# A nanobody against a DUF1814 protein

Our starting design is a 122-residue nanobody, modelled against a DUF1814-containing protein from Pseudomonadota, possibly just one domain of it. Every structure and outcome here is a model's prediction, not a laboratory measurement.

Target: MAFRDTYRKQVALLVRVLPLIAEESCFALKGGTAINLFVRDMPRLSVAIDLTYAPVAPRAESLAAIDAAMKRIMARIQKAIPDAKINQAGSEGAITRLIVRQGGVQTKIEVTPVLRGCV

Starting design: QVQLVESGGGLVQPGGSLRLSCAASGFGFTFPLMGWYRQAPGKQRELVARFLFNIGAEYADSVKGRFTISGDNAKNTVYLQMNSLKPEDTAVYYCNALALGTVPGGGGATYWGQGTQVTVSS

The two are predicted to dock like this:
Amino acid sequence: MAFRDTYRKQVALLVRVLPLIAEESCFALKGGTAINLFVRDMPRLSVAIDLTYAPVAPRAESLAAIDAAMKRIMARIQKAIPDAKINQAGSEGAITRLIVRQGGVQTKIEVTPVLRGCV
Amino acid sequence: QVQLVESGGGLVQPGGSLRLSCAASGFGFTFPLMGWYRQAPGKQRELVARFLFNIGAEYADSVKGRFTISGDNAKNTVYLQMNSLKPEDTAVYYCNALALGTVPGGGGATYWGQGTQVTVSS
Repeated sequence: MAFRDTYRKQVALLVRVLPLIAEESCFALKGGTAINLFVRDMPRLSVAIDLTYAPVAPRAESLAAIDAAMKRIMARIQKAIPDAKINQAGSEGAITRLIVRQGGVQTKIEVTPVLRGCV
Repeated sequence: QVQLVESGGGLVQPGGSLRLSCAASGFGFTFPLMGWYRQAPGKQRELVARFLFNIGAEYADSVKGRFTISGDNAKNTVYLQMNSLKPEDTAVYYCNALALGTVPGGGGATYWGQGTQVTVSS
């Protein structure tokens, strides 16, 4: 019973967050497994949205663009869902992860830089 | 680029059934969220049902227990099975899909179908 209500809240959070992420044209979903449902702790559900940074660019430029895009996403989420709690994490000075929490559920947004042919 | 192809509307008597379908297509896109909205004459458009592929569904209270949304991920298609139809279900039904890019130049947008008329009358 609690699982069904938590599940509905999780779906509701995700449908509000996905369009706000989609406004960033520099991100793409990582294949068919980019949105995953997890049961981490009962009754808590978690969804992960796995993104990649699509443009081919030097690493420093890519990390700066990722950081700026994630900050814009965070600002959009906070404006649209004022009571959401957002935790951020990252590496090398760029935000690469957001965890959005509302009503006992959460959505993780994670960006993996494409590290091809680093020179 | 992105296309939504809707079908299945029509005229039925109260208590009848209809099945709507909506197929999304577009190279370089995936469609994780699809659904149905409806608009009756003189009313605001309202959510009917949404389907998050591999996750779940969300329904408006007015249709719970009567309508079922389902999907075929391989075809990027959602279906709305509408049972126990009532005159107040009469509306134009619009498919809605969130398209997210899977290739360079990505990003996304929300797309709407042209709408299909559902009429429930004796």

Numbering is sequential along each chain, not by an antibody scheme. The binder's three loops cover a largely hydrophobic surface. CDR1 meets the target's Val15, Leu29 and Ile35. CDR2 lies against the helix carrying Tyr7, Val11 and Leu14, while CDR3 reaches Leu18, Pro19, Ala22 and the strand carrying Leu29.

Each round is compared with the template, the leading design at that point. Changes always refer to the binder.

## Round 1: L33I+L100F

L33I+L100F is computed to be favorable and becomes the template. In CDR1, Ile33 keeps leucine's contact with target Val15 and adds Leu18. In CDR3, Leu100 reached the target's Ala22 and Leu29; Phe100 also meets Leu18, Ile21, Ala28 and Leu51. The ring plausibly fills a hydrophobic pocket between helix and strands, though this round cannot divide the credit.

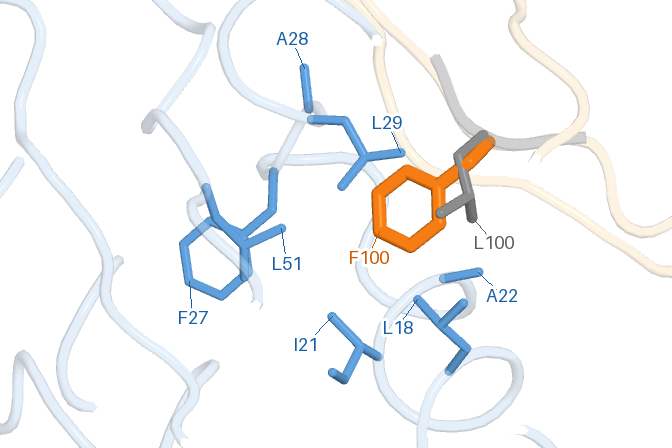
L100F among target Leu18, Ile21, Ala22, Leu29 and Leu51, with the old side chain gray, the new one orange and the target's residues blue. Only one of the repeated predictions is pictured each time, with dashes for its possible hydrogen bonds; a bond that most other predictions lack is treated as absent in the text.

## Round 2: E58D

E58D, in CDR2, brings a predicted gain, and we carry it forward. Glu58 only grazed target Val11, whereas Asp58 rests against it. Nearby, binder Asn54 and Ala57 gain hydrogen bonds to the target's Thr33 and Tyr7, respectively. With charge unchanged, the shorter side chain may let the loop settle closer.

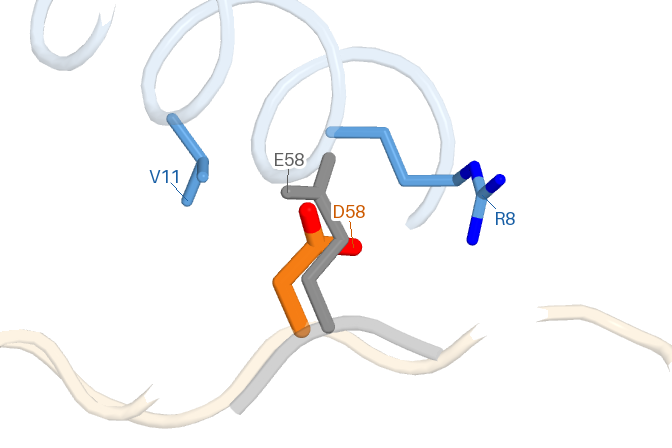
E58D beside target Arg8 and Val11.

## Round 3: R50Y+T102D

R50Y+T102D gives a large predicted loss. In CDR2, Tyr50 keeps arginine's contact with target Val15 and adds Val11, while binder Asp58 leaves Val11 and forms a salt bridge with target Arg8. CDR3 position 102 only brushes target Ala28, before and after. These contacts don't explain the loss.

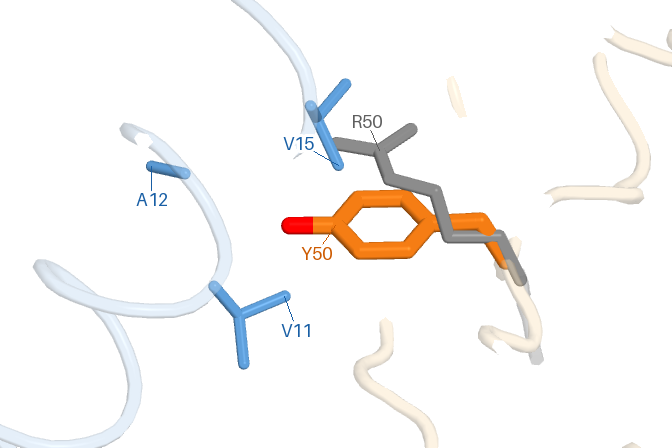
R50Y near target Val11, Ala12 and Val15.

## Round 4: P32I

P32I, in CDR1, is computed to be strongly unfavorable. Proline touched the target's Leu18, Leu29 and Ile35; isoleucine keeps only Leu29. Binder Thr30, Asn54 and Ile55 lose contacts too. Proline's compact, rigid ring probably shapes this loop in a way another hydrophobic residue need not reproduce.

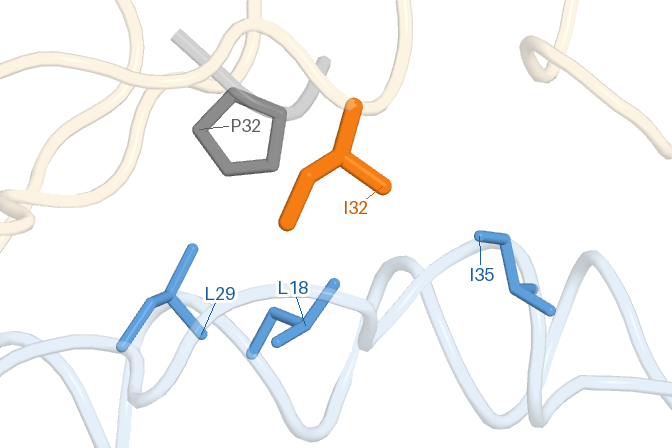
P32I with target Leu18, Leu29 and Ile35.

## Round 5: R50K+L52F

For R50K+L52F, both in CDR2, we see a large predicted loss. Lys50 still meets target Val15, but Phe52 trades leucine's contact with Val11 for Val15, keeping Leu14. CDR1 loses its hold on target Gly32 and Val15, although backbone hydrogen bonds appear elsewhere. The ring may crowd the helix, or arginine itself may matter.

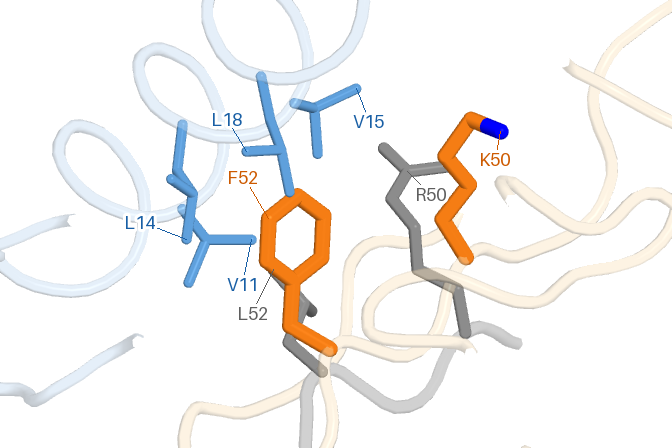
R50K+L52F along target Val11, Leu14, Val15 and Leu18.

## Round 6: Y59F+G101P

Y59F+G101P is computed to be about neutral, so the template stays. CDR2 position 59 loses a marginal contact with target Arg8. In CDR3, where glycine skimmed the target strand, Pro101 makes a backbone hydrogen bond with Leu29. Either both changes are tolerated or their effects cancel.

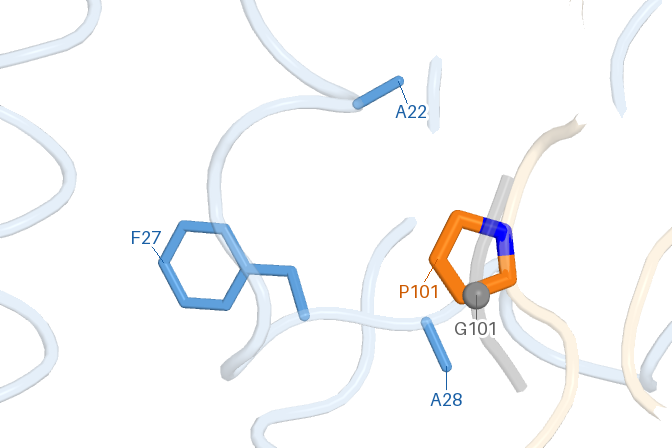
G101P near target Ala22, Phe27 and Ala28.

## Round 7: N54S+G108A

A large predicted loss follows N54S+G108A. In the template, CDR2's Asn54 hydrogen-bonds to the backbone of target Thr33, and CDR3's Gly108 makes a backbone bond with target Ala22. The variant cannot be placed reliably. Serine may be too short, or alanine may disturb a backbone shape that glycine permits.

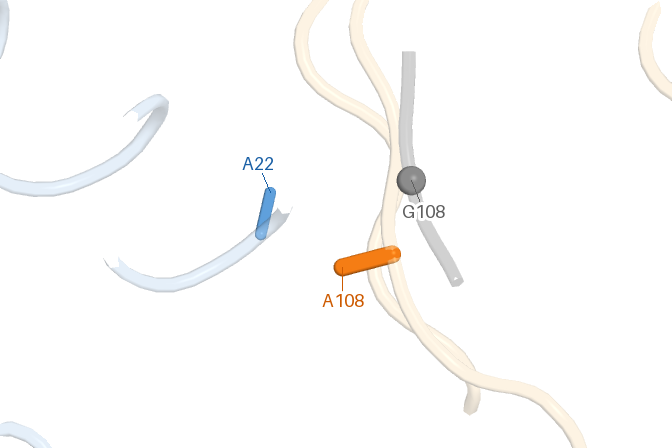
G108A beside target Ala22.

## Round 8: G101T

G101T, in CDR3, is computed to be unfavorable. Like glycine, threonine only skims the target's Phe27, Ala28 and Leu29, and binder Thr30 loses its contact with target Gly32. The contacts offer little explanation, and since proline appeared tolerable here, we cannot simply blame size.

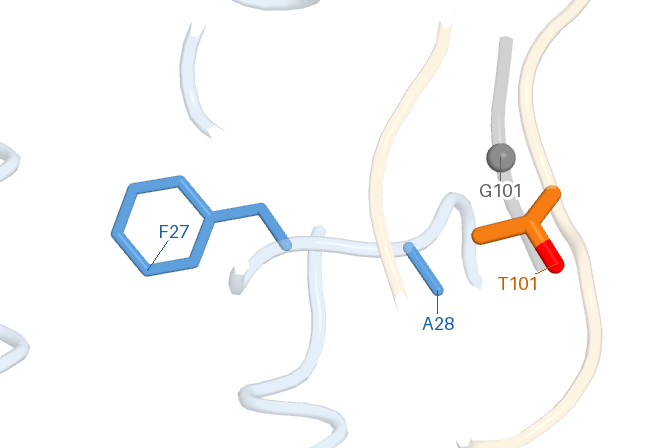
G101T beside target Phe27 and Ala28.

## Round 9: I55V+F100L

With I55V+F100L, the predicted loss is large. CDR2's Ile55 lay against the target's Ile35, Asn36 and Leu37, and Phe100 occupied the pocket. With both shortened, no dependable binding arrangement emerges. Lost hydrophobic bulk is a likely cause, at either site or both.

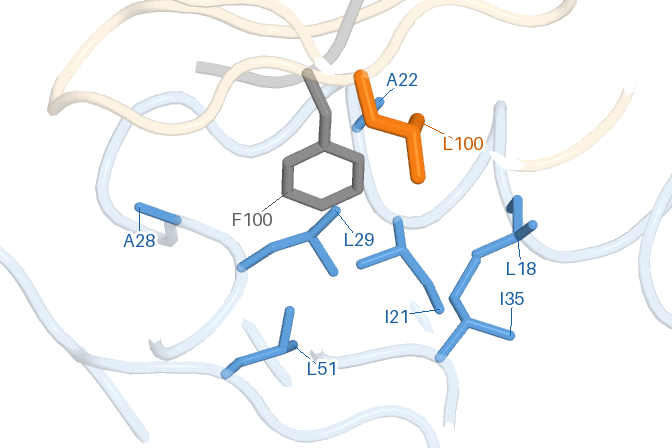
F100L among target Leu18, Ile21, Ala22, Leu29 and Leu51.

## Round 10: L98Q+G108P

L98Q+G108P, both in CDR3, comes out as a predicted loss. Leu98 covered the target's Leu18 and Pro19; polar glutamine keeps only Pro19. Pro108, which has no backbone NH, loses glycine's hydrogen bond with target Ala22. Either could outweigh binder Ala109's new contact with Pro19.

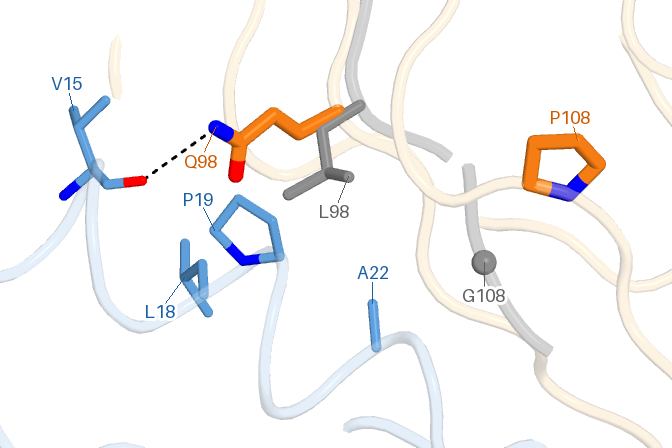
L98Q+G108P near target Val15, Leu18, Pro19 and Ala22.

## Round 11: F100L

F100L alone is computed to be strongly unfavorable. Without the ring spanning the target's Leu18, Ile21, Leu29 and Leu51, the binder's placement becomes uncertain. This isolates Phe100 as a probable anchor of this template. The starting design did sit on the target with leucine, so context seems to matter.

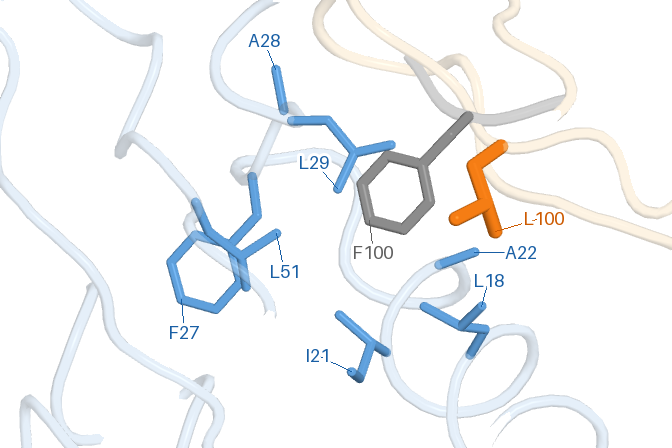
F100L surrounded by target Leu18, Ile21, Phe27, Leu29 and Leu51.

## Round 12: F100L+V103R

F100L+V103R also yields a large predicted loss, again without a reliable placement. CDR3's Val103 had only glancing contacts with target Ser25 and Ala54. Removing the ring was enough by itself, so we learn only that arginine does not rescue it.

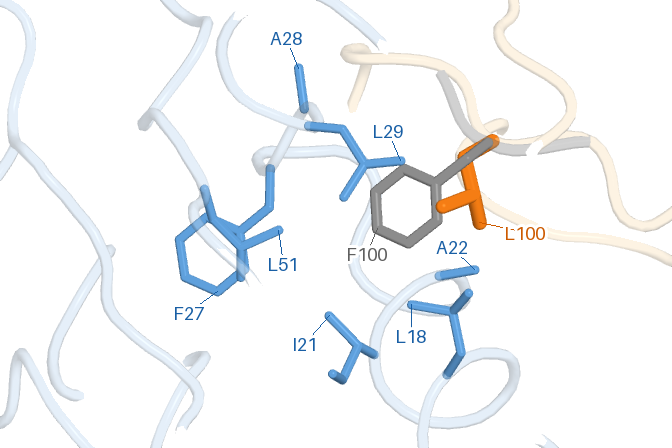
F100L, with the variant laid onto the earlier design's pose, among target Leu18, Ile21, Leu29 and Leu51.

## Round 13: V103G+G105R

V103G+G105R, both in CDR3, is computed to be favorable and becomes the template. Both positions remain peripheral: Gly103 moves from target Ser25 and Ala54 toward Ala28, and Arg105 brushes Ala28 and Ala54 where glycine brushed Ser25.

Around them, binder Gly101 and Gly106 gain backbone hydrogen bonds with target Leu29 and Ser25, and binder Leu52 regains Val15. Binder Thr30 and Asn54 give up their bonds to target Gly32 and Thr33. Relocating a glycine may help CDR3 follow the target's backbone.

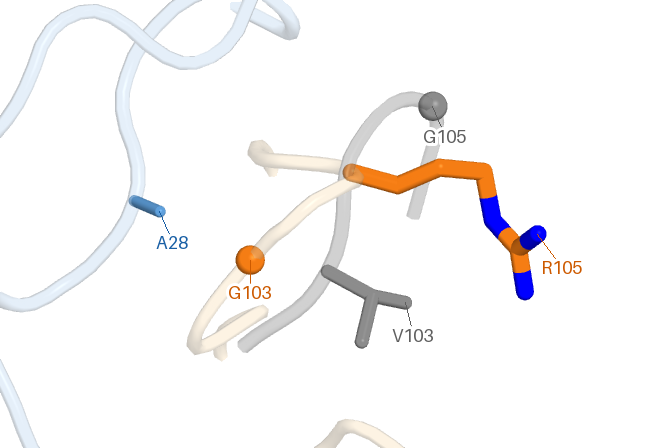
V103G+G105R near target Ala28, with the old binder laid onto the new pose.

## Round 14: T30L+G107E

T30L+G107E produces a predicted loss. CDR1's Leu30 contacts target Leu29 and Gly31, where threonine made only light contacts. In CDR3, Glu107 touches target Ser25 but loses glycine's backbone bond with Phe27. That bond may be worth more than the added contacts.

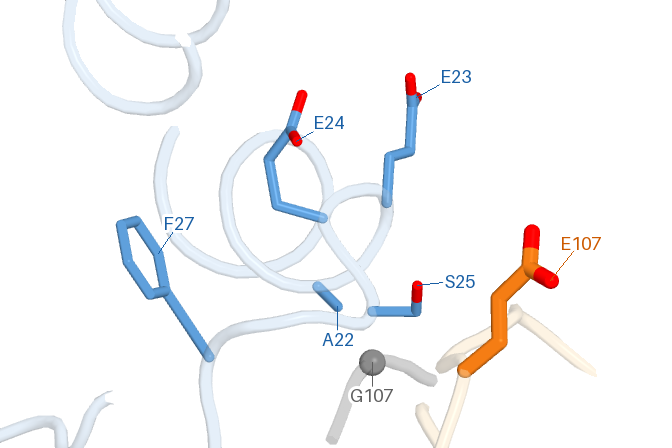
G107E beside target Glu23, Glu24, Ser25 and Phe27.

## Round 15: F100M+G101D

F100M+G101D is computed to be strongly unfavorable. Met100 retains only the target's Ala22 and Leu29 from the pocket. Asp101 preserves the backbone bond with Leu29, but binder Gly106 loses its bond with target Ser25. Methionine seems a poor substitute for the ring, though the new charge may contribute.

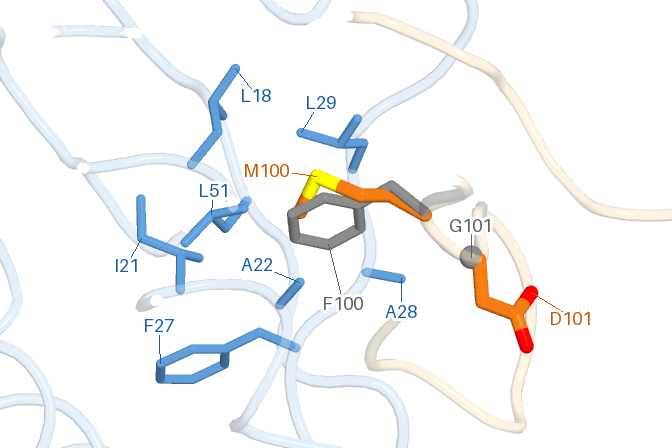
F100M+G101D with target Leu18, Ile21, Ala22, Ala28, Leu29 and Leu51.

## Round 16: L98F+R105K

L98F+R105K, both in CDR3, leaves the prediction essentially unchanged, and we keep the template. Phe98 adds target Ala22 to leucine's Leu18 and Pro19, while Lys105 stays as peripheral as arginine. Binder Ile33 and Leu52 lose target Val15, and Phe100 loses Leu51, perhaps offsetting the extra contact.

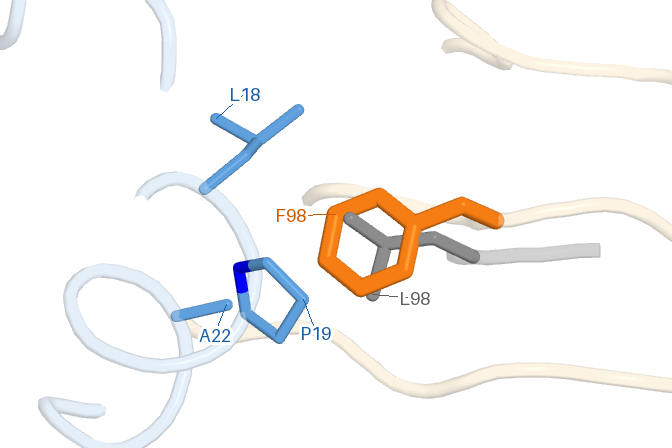
L98F against target Leu18, Pro19 and Ala22.

## The final design and what the target wants

The best design comes from round 13 and carries L33I+E58D+L100F+V103G+G105R. It represents a large predicted gain over the start, with a confidently modelled interface.

Final design: QVQLVESGGGLVQPGGSLRLSCAASGFGFTFPIMGWYRQAPGKQRELVARFLFNIGADYADSVKGRFTISGDNAKNTVYLQMNSLKPEDTAVYYCNALAFGTGPRGGGATYWGQGTQVTVSS

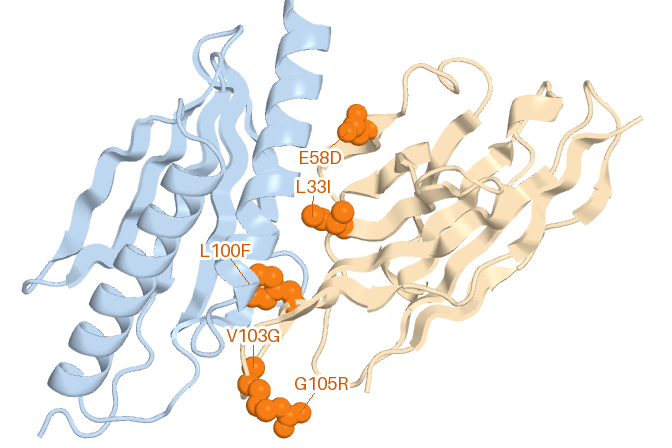
The final complex, with the target pale blue, the binder pale orange and side chains that differ from the start as orange spheres.

The predictions favor an aromatic ring at binder position 100, in the pocket formed by the target's Leu18, Ile21, Ala22, Ala28, Leu29 and Leu51. They also favor proline at 32 and the shorter acid at 58, each supported by a single change. The binder's Ile33, Leu52, Ile55 and Leu98 supply the surrounding hydrophobic cover, though these were varied only in pairs.

Backbone hydrogen bonds complete the modelled interface. Binder residues 55 to 57 engage target Tyr7, while glycines 101, 106, 107 and 108 pair with target Leu29, Ser25, Phe27 and Ala22, respectively.

The predictions argue against leucine at 100, isoleucine at 32 and threonine at 101. Paired changes also suggest caution in replacing Arg50, Gly107 or Gly108, and show that a new contact or salt bridge does not guarantee a predicted gain.